The surface this binder covers on fatty acid synthase from ants (Formicidae), possibly a single domain of the enzyme, is a largely hydrophobic stretch of beta sheet bordered by helices and loops. The binder is a 72-residue miniprotein with two helices and a short strand between them. All structures here are predictions, and the verdicts on binding are computed from them, not measured.

Target sequence: MPKTIAAVSRTYMNPEKSYVLIGGLGGFGLELADWMIARGARFIILVSRTGIRTGYQASRVRYWRERGTKIVISTADVTTLSGAERLIDESNQLAPVGGIFNLAAVLCDALFENLQVADFETATLPKVNGTKNLDATSRKYCPSLDHFVVFSSISCGRGNSGQSNYGLANSAMERMMEQRHAAGLPGLAIQWGIIGDVGLYIGV

Starting binder: MTELEKAEKEFQQAQVKFLEVSMQLEAETGKIVVLKLDPENSSPPMRKVIIELIKAFRNYKAVIKKVKKEAS

Predicted structure:
Amino acid sequence: MPKTIAAVSRTYMNPEKSYVLIGGLGGFGLELADWMIARGARFIILVSRTGIRTGYQASRVRYWRERGTKIVISTADVTTLSGAERLIDESNQLAPVGGIFNLAAVLCDALFENLQVADFETATLPKVNGTKNLDATSRKYCPSLDHFVVFSSISCGRGNSGQSNYGLANSAMERMMEQRHAAGLPGLAIQWGIIGDVGLYIGV
Amino acid sequence: MTELEKAEKEFQQAQVKFLEVSMQLEAETGKIVVLKLDPENSSPPMRKVIIELIKAFRNYKAVIKKVKKEAS
Repeated sequence: MPKTIAAVSRTYMNPEKSYVLIGGLGGFGLELADWMIARGARFIILVSRTGIRTGYQASRVRYWRERGTKIVISTADVTTLSGAERLIDESNQLAPVGGIFNLAAVLCDALFENLQVADFETATLPKVNGTKNLDATSRKYCPSLDHFVVFSSISCGRGNSGQSNYGLANSAMERMMEQRHAAGLPGLAIQWGIIGDVGLYIGV
Repeated sequence: MTELEKAEKEFQQAQVKFLEVSMQLEAETGKIVVLKLDPENSSPPMRKVIIELIKAFRNYKAVIKKVKKEAS
């Protein structure tokens, strides 16, 4: 008698759908793309306002293309509604959009000690607006969407002003994901909180 | 690969693993909106990836400080 499957299910990327990575040419974006391809993805859109700028970025994209993955580099500006619409149209031309991963909501990639409090404030609002535009556009044009994921951490230092902006941005993302789930749509916000020297004050 | 590049890649890989477990948990529960880095109050697979993420982050920070000190 079969009782249970002992193996834990792994995440699978539908090979007939496209996957959109906002901030996809950053270090995390390239690692995520590599992981998605290993899990079955064949159509990847990497979004960067500047496009490919480094030899490493070019070599990773070339490596995947040579092995049969269709990679599109998009410079669309999702902080505008028309930019989000252009991005989704480009992505649907490749294959039906199956996932949208907004990595650009992370304010502190790897060098957080160099960021100033004012940089948090000027970077935070455009990222919330970009996520709003992707939410609206994907509801209209992505009926096959399986994943809508945002990385929503704004605190990278010990400044008190970072705490205020963290709370506002996180509340907006949380409410958007709640609204998406209430509508039967995919939505996941990942909020790392403050990853500082004390390391673990997030979530208390 | 330099020590800094290795530490950065390990941190990025830990972020991918955390995302993978987060997506599995969302699929299983249907309502995960916010994931906190709280290993004491997390399921065993989530606890494991949170601990690994914190370790990788701390190591990456330490390597950044080391490289900056050597450069000055």

Each trial modifies the working design, meaning the best one so far. The first puts tryptophan in place of Met23, methionine in place of Val33 and leucine in place of Lys36. Computed binding goes down, and the swaps are dropped. On the first helix, Trp23 keeps methionine's contacts with target Phe101 and His147 and adds Thr11, Met13 and Trp35. In the loop, however, Met33 rests on target Leu188, giving up valine's packing on Met177 and His181 and its backbone hydrogen bond to Ala189. Leu36 makes only glancing contact, and the binder shifts. The lost loop anchor may outweigh the added bulk, though the swaps cannot be separated.

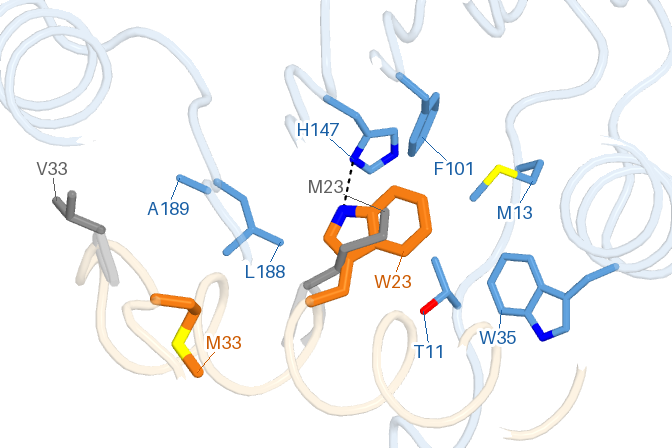
Tryptophan in place of Met23 and methionine in place of Val33 (old gray, new orange), with target Phe101, His147 and Leu188 in blue. Here and below, any dashes link polar atoms that lie close in one sampled model; the description keeps to bonds found in a majority of the models.

Leucine in place of Ile32 is predicted to be harmful, so isoleucine stays. This loop residue goes from brushing target Gly187 and Leu188 to packing against Leu188, which does not explain the loss.

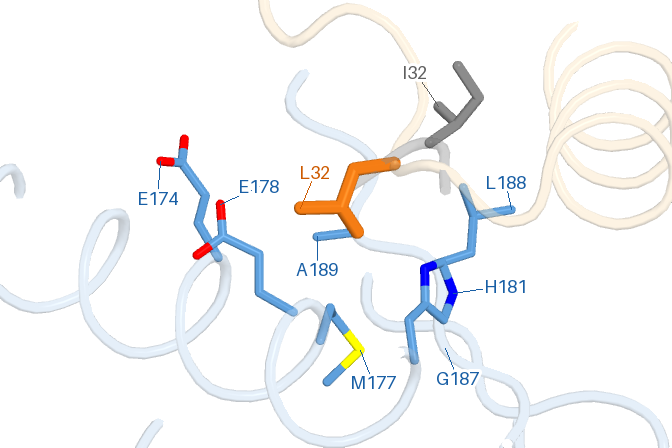
Leucine in place of Ile32, near target His181, Gly187 and Leu188.

Next come glutamine in place of Leu19, lysine in place of Arg58 and aspartate in place of Tyr60. The predicted loss is large, and the set is discarded. Leu19 normally sits among target Leu32, Phe101, Phe151 and Ile190, while the other two positions, on the second helix, have no consistent partner. Burying a polar amide in that oily patch is a plausible cause, but the variant cannot be placed reliably on the target.

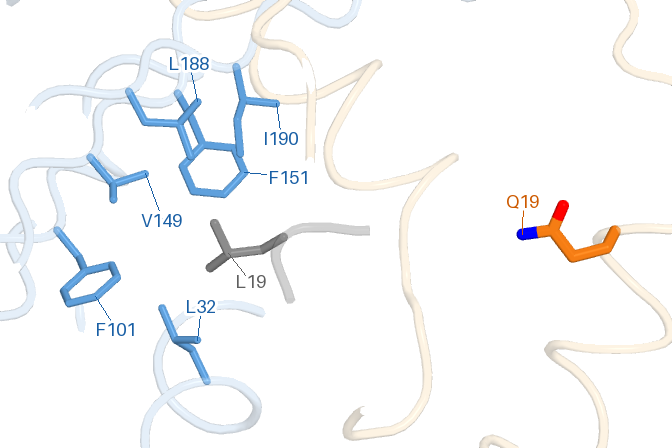
Glutamine in place of Leu19, overlaid on the earlier pose beside target Leu32, Phe101, Phe151 and Ile190.

With asparagine in place of Gln12, computed binding goes up sharply, and this becomes the working design. Both side chains reach from the first helix to target Gly27, Phe28 and Glu31, so the contacts alone give no reason. Asparagine is one methylene shorter and may simply fit better where the two helices come close.

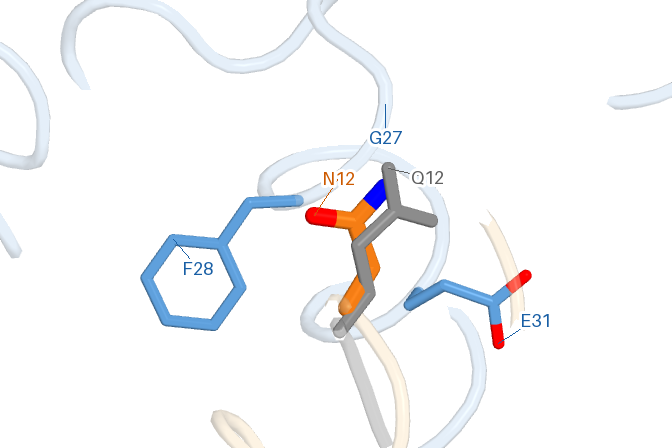
Asparagine in place of Gln12, against target Gly27, Phe28 and Glu31.

Arginine in place of Lys61 is predicted to be harmless, but with no clear gain it is not kept. The binder shifts, and this second-helix position trades faint contact with target Ala110, Leu111 and Glu113 for equally faint contact with Val198.

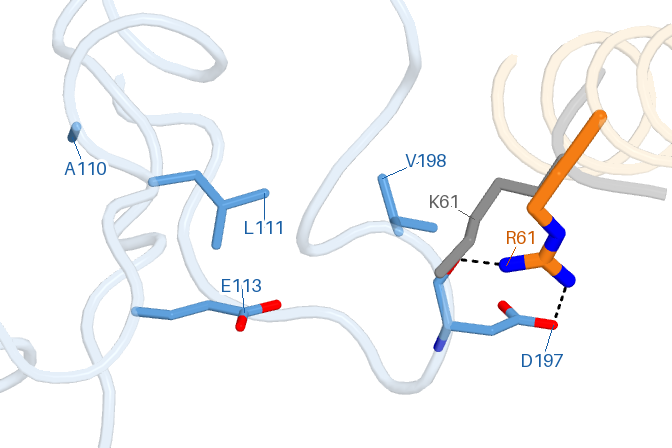
Arginine in place of Lys61, with target Leu111, Glu113 and Val198.

Another trial combines arginine in place of Phe18, phenylalanine in place of Leu37 and lysine in place of Arg58. Computed binding holds about level, and the working design stands. Arg18 exchanges the ring's packing on target Ile190 and Trp192 for a hydrogen bond to the Gln191 backbone. Phe37 keeps target Trp192, loses Ile195, and gains Gly193, Ile194, Tyr201 and a backbone hydrogen bond to Gln191. Position 58 only grazes target Ile202 either way. Gains and losses may cancel.

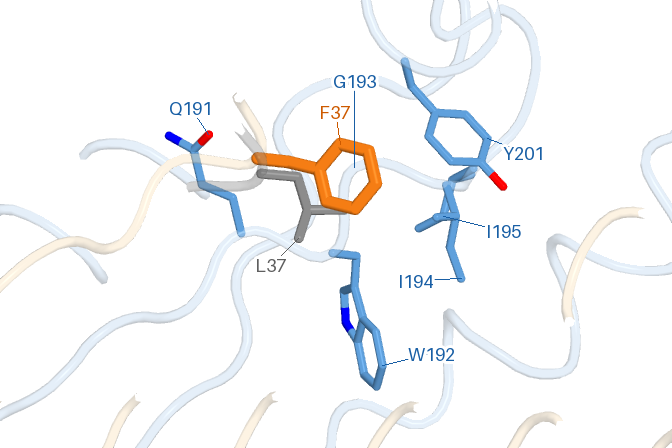
Phenylalanine in place of Leu37, among target Gln191, Trp192, Ile194 and Tyr201.

Aspartate in place of Phe11, leucine in place of Pro45 and proline in place of Lys61 are together predicted to be very damaging, and are dropped. Phe11's light touch on target Ile154 disappears, as does Lys61's around target Leu111, and the pose moves. Position 45 has no lasting contact before or after. Since these residues lose so little directly, the trouble may be structural: proline well inside the second helix removes a backbone hydrogen bond and could kink it.

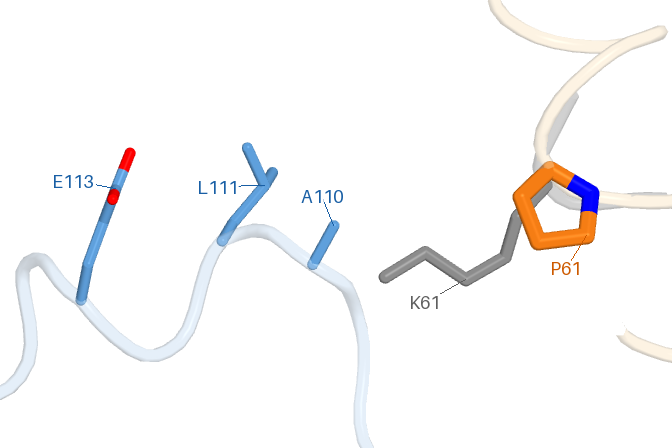
Proline in place of Lys61, near target Ala110, Leu111 and Glu113.

Arginine in place of Lys36 leaves computed binding essentially unchanged and is not adopted. This strand position still lies against target Gln191, now with a hydrogen bond to it and a salt bridge to Glu174. Such polar pairs compete with water, which may be why they bring no net benefit.

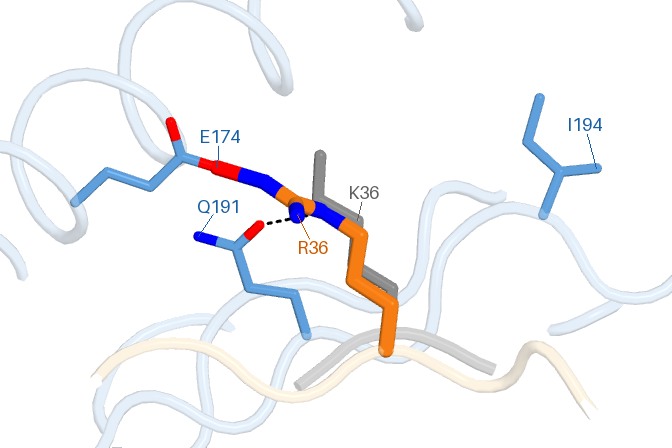
Arginine in place of Lys36, beside target Glu174 and Gln191.

With arginine in place of Phe11, aspartate in place of Ser22 and methionine in place of Lys65, computed binding falls steeply, and none is kept. Arg11 and Met65 lose their predecessors' marginal contacts with target Ile154 and Glu113, while Asp22 presses a charge against hydrophobic target Leu188. The binder shifts, and its Val33 comes away from target Met177 and His181. Charge beside nonpolar surface, at either 11 or 22, is a reasonable suspect.

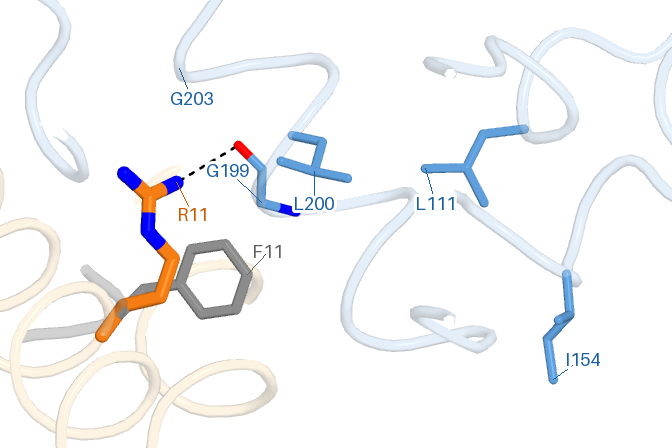
Arginine in place of Phe11, with target Leu111, Ile154 and Leu200.

Alanine in place of Ser22 is predicted to be advantageous and joins Asn12 in the working design. Serine skims target Leu188 and Ile190, alanine skims only Leu188, and binder Glu20 loses a hydrogen bond to target Trp35, so extra contact is not the explanation. Alanine favors a helix more than serine or aspartate does, and its methyl group probably suits these nonpolar neighbors.

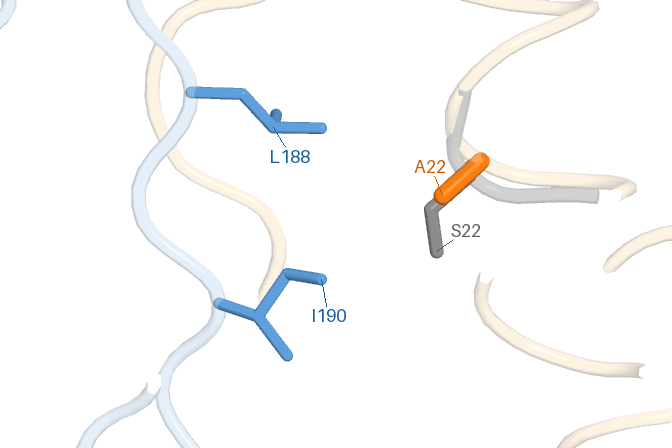
Alanine in place of Ser22, next to target Leu188 and Ile190.

Tryptophan in place of Val16, glutamine in place of Glu20 and serine in place of Met23 give a large predicted loss and are rejected. In the working design, Val16 nestles among target Phe28, Glu31, Leu32 and Trp35, Glu20 forms a salt bridge with target Arg39, and Met23 covers target Phe101 and His147. The variant sits in a different pose, with Trp16 on target Ser171 and Arg175. Crowding at 16, lost charge at 20 and lost packing at 23 could each help dislodge the helix.

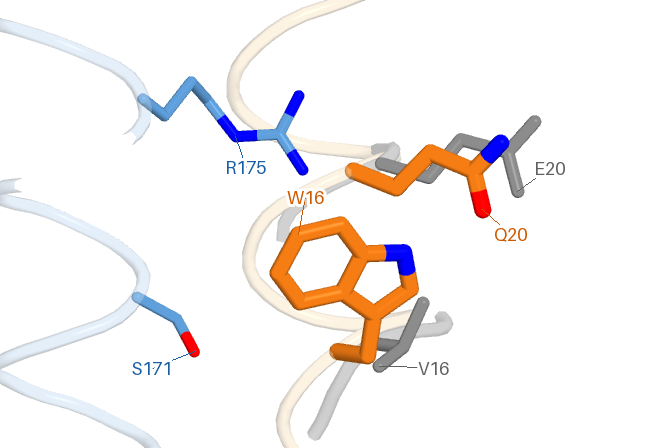
Tryptophan in place of Val16 and glutamine in place of Glu20 near target Ser171 and Arg175, with the old binder overlaid on the new pose.

Tyrosine in place of Lys36 is predicted to be tolerated, no more, so lysine stays. The ring hardly reaches target Gln191. Elsewhere, binder Met23 gains target Trp35, while binder Val33 and Leu37 lose target Met177 and Ile195, respectively. With lysine, arginine and tyrosine about equal, this side chain seems to matter little.

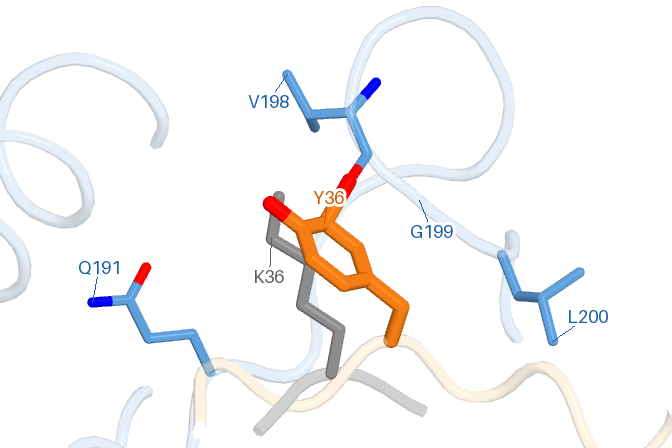
Tyrosine in place of Lys36, with target Gln191, Val198 and Leu200.

Tyrosine in place of Lys68 makes no real difference to computed binding and is left out. Near the end of the second helix, lysine brushes target Glu113, whereas tyrosine leans on Phe112. That aromatic contact may be too peripheral to count.

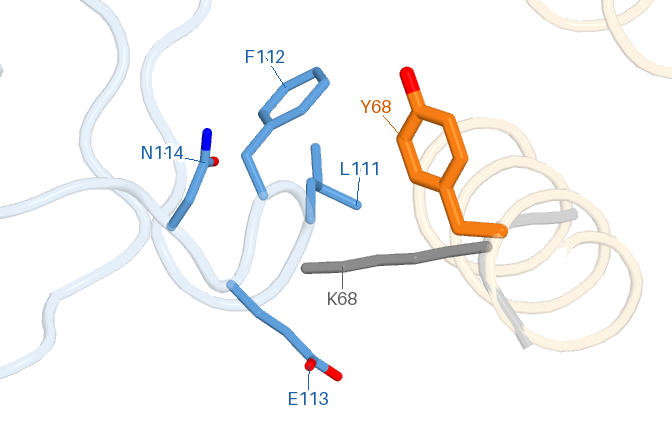
Tyrosine in place of Lys68, by target Phe112 and Glu113.

Valine in place of Leu53 is predicted to be neutral, and leucine remains. Both reach target Trp192 from the second helix, so the smaller hydrophobe apparently suffices. Binder Phe18 also takes over from Phe11 against that tryptophan.

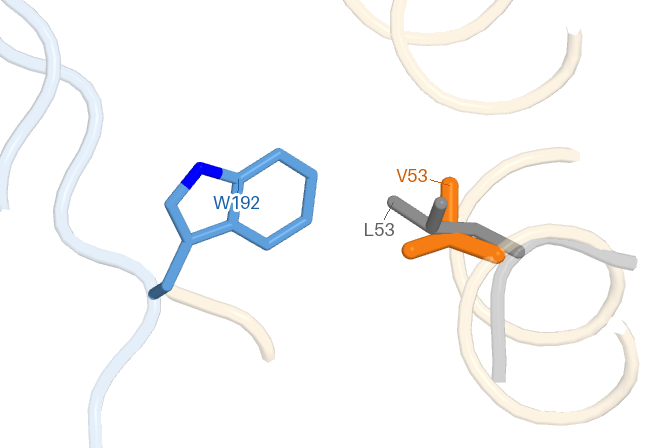
Valine in place of Leu53, against target Trp192.

Methionine in place of Gln13, methionine in place of Leu35 and arginine in place of Lys61 bring a predicted gain, and all three enter the working design. Met13 lies on target Glu31 as glutamine did. Met35 retains the strand's backbone hydrogen bonds to target Ala189 and Gln191, while its side chain moves from Leu188 to Ile190. Arg61 now packs against target Cys156, despite the nearby positive charge of Arg158. Binder Phe18, Leu19 and Phe57 gain contacts with target Trp192, Ile190 and Cys156, respectively, suggesting a snugger fit overall. No single swap can take the credit, and Arg61 alone was neutral earlier.

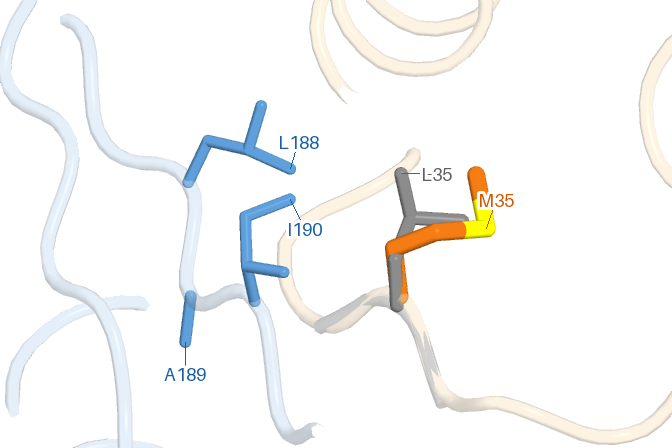
Methionine in place of Leu35, along target Leu188, Ala189 and Ile190.

With aspartate in place of Glu26, isoleucine in place of Val34 and lysine in place of Arg61, computed binding stays about the same, so the set is not carried forward. The shorter Asp26 loses target Leu188, Ile34 keeps target Glu174 and Gln191, and Lys61 leaves target Cys156 and Arg158 for Leu111. Arginine therefore looks dispensable at 61, unless the other swaps compensate.

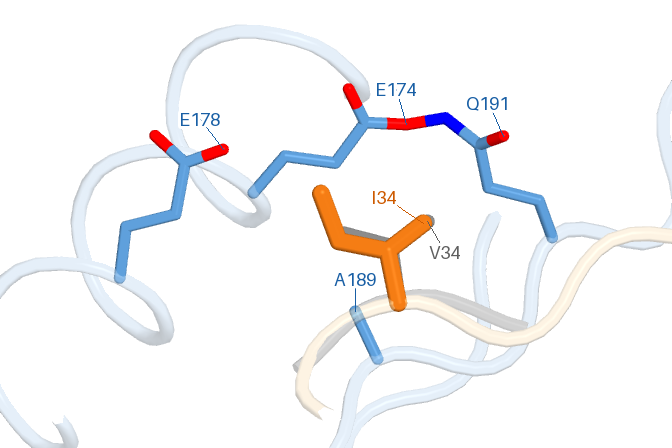
Isoleucine in place of Val34, near target Glu174 and Gln191.

The best design overall carries Asn12, Met13, Ala22, Met35 and Arg61. Its interface is confidently modelled, and its predicted binding is far better than that of the start.

Final binder: MTELEKAEKEFNMAQVKFLEVAMQLEAETGKIVVMKLDPENSSPPMRKVIIELIKAFRNYRAVIKKVKKEAS

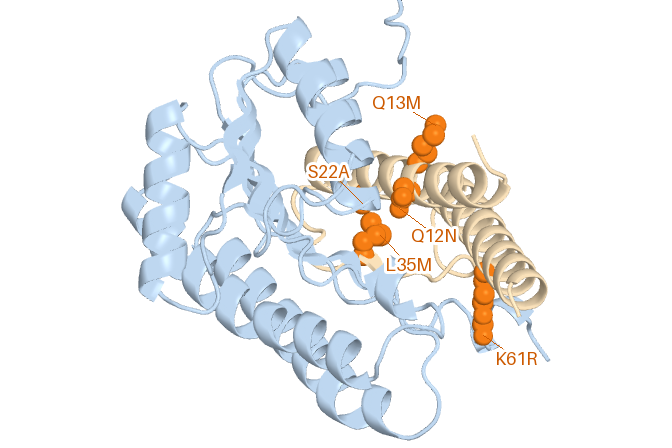
The final complex, with the target pale blue, the binder pale orange and the changed side chains as orange spheres.

The predictions favor a binder whose first helix lays hydrophobic side chains across target Phe28, Leu32, Phe101, Phe151 and Ile190: compact valine at 16, leucine at 19 and methionine at 23, with Glu20 meeting target Arg39 at the edge. The two individually demonstrated predicted gains both come from smaller residues on this helix, asparagine at 12 and alanine at 22. Alongside it, binder Val33 and Met35 pair their backbones with target Ala189 and Gln191 and add nonpolar packing, while hydrophobes at 37, 53 and 57 cover the region around target Trp192 and Ile195.

Extra contacts at binder positions 36 and 68 bring no predicted benefit, and isoleucine is preferred to leucine at 32. The remaining cautions come from combined swaps and are less certain: avoid charge at 11 or 22, a polar residue at 19, great bulk at 16, proline within the second helix, and changes that pull Val33 off the target.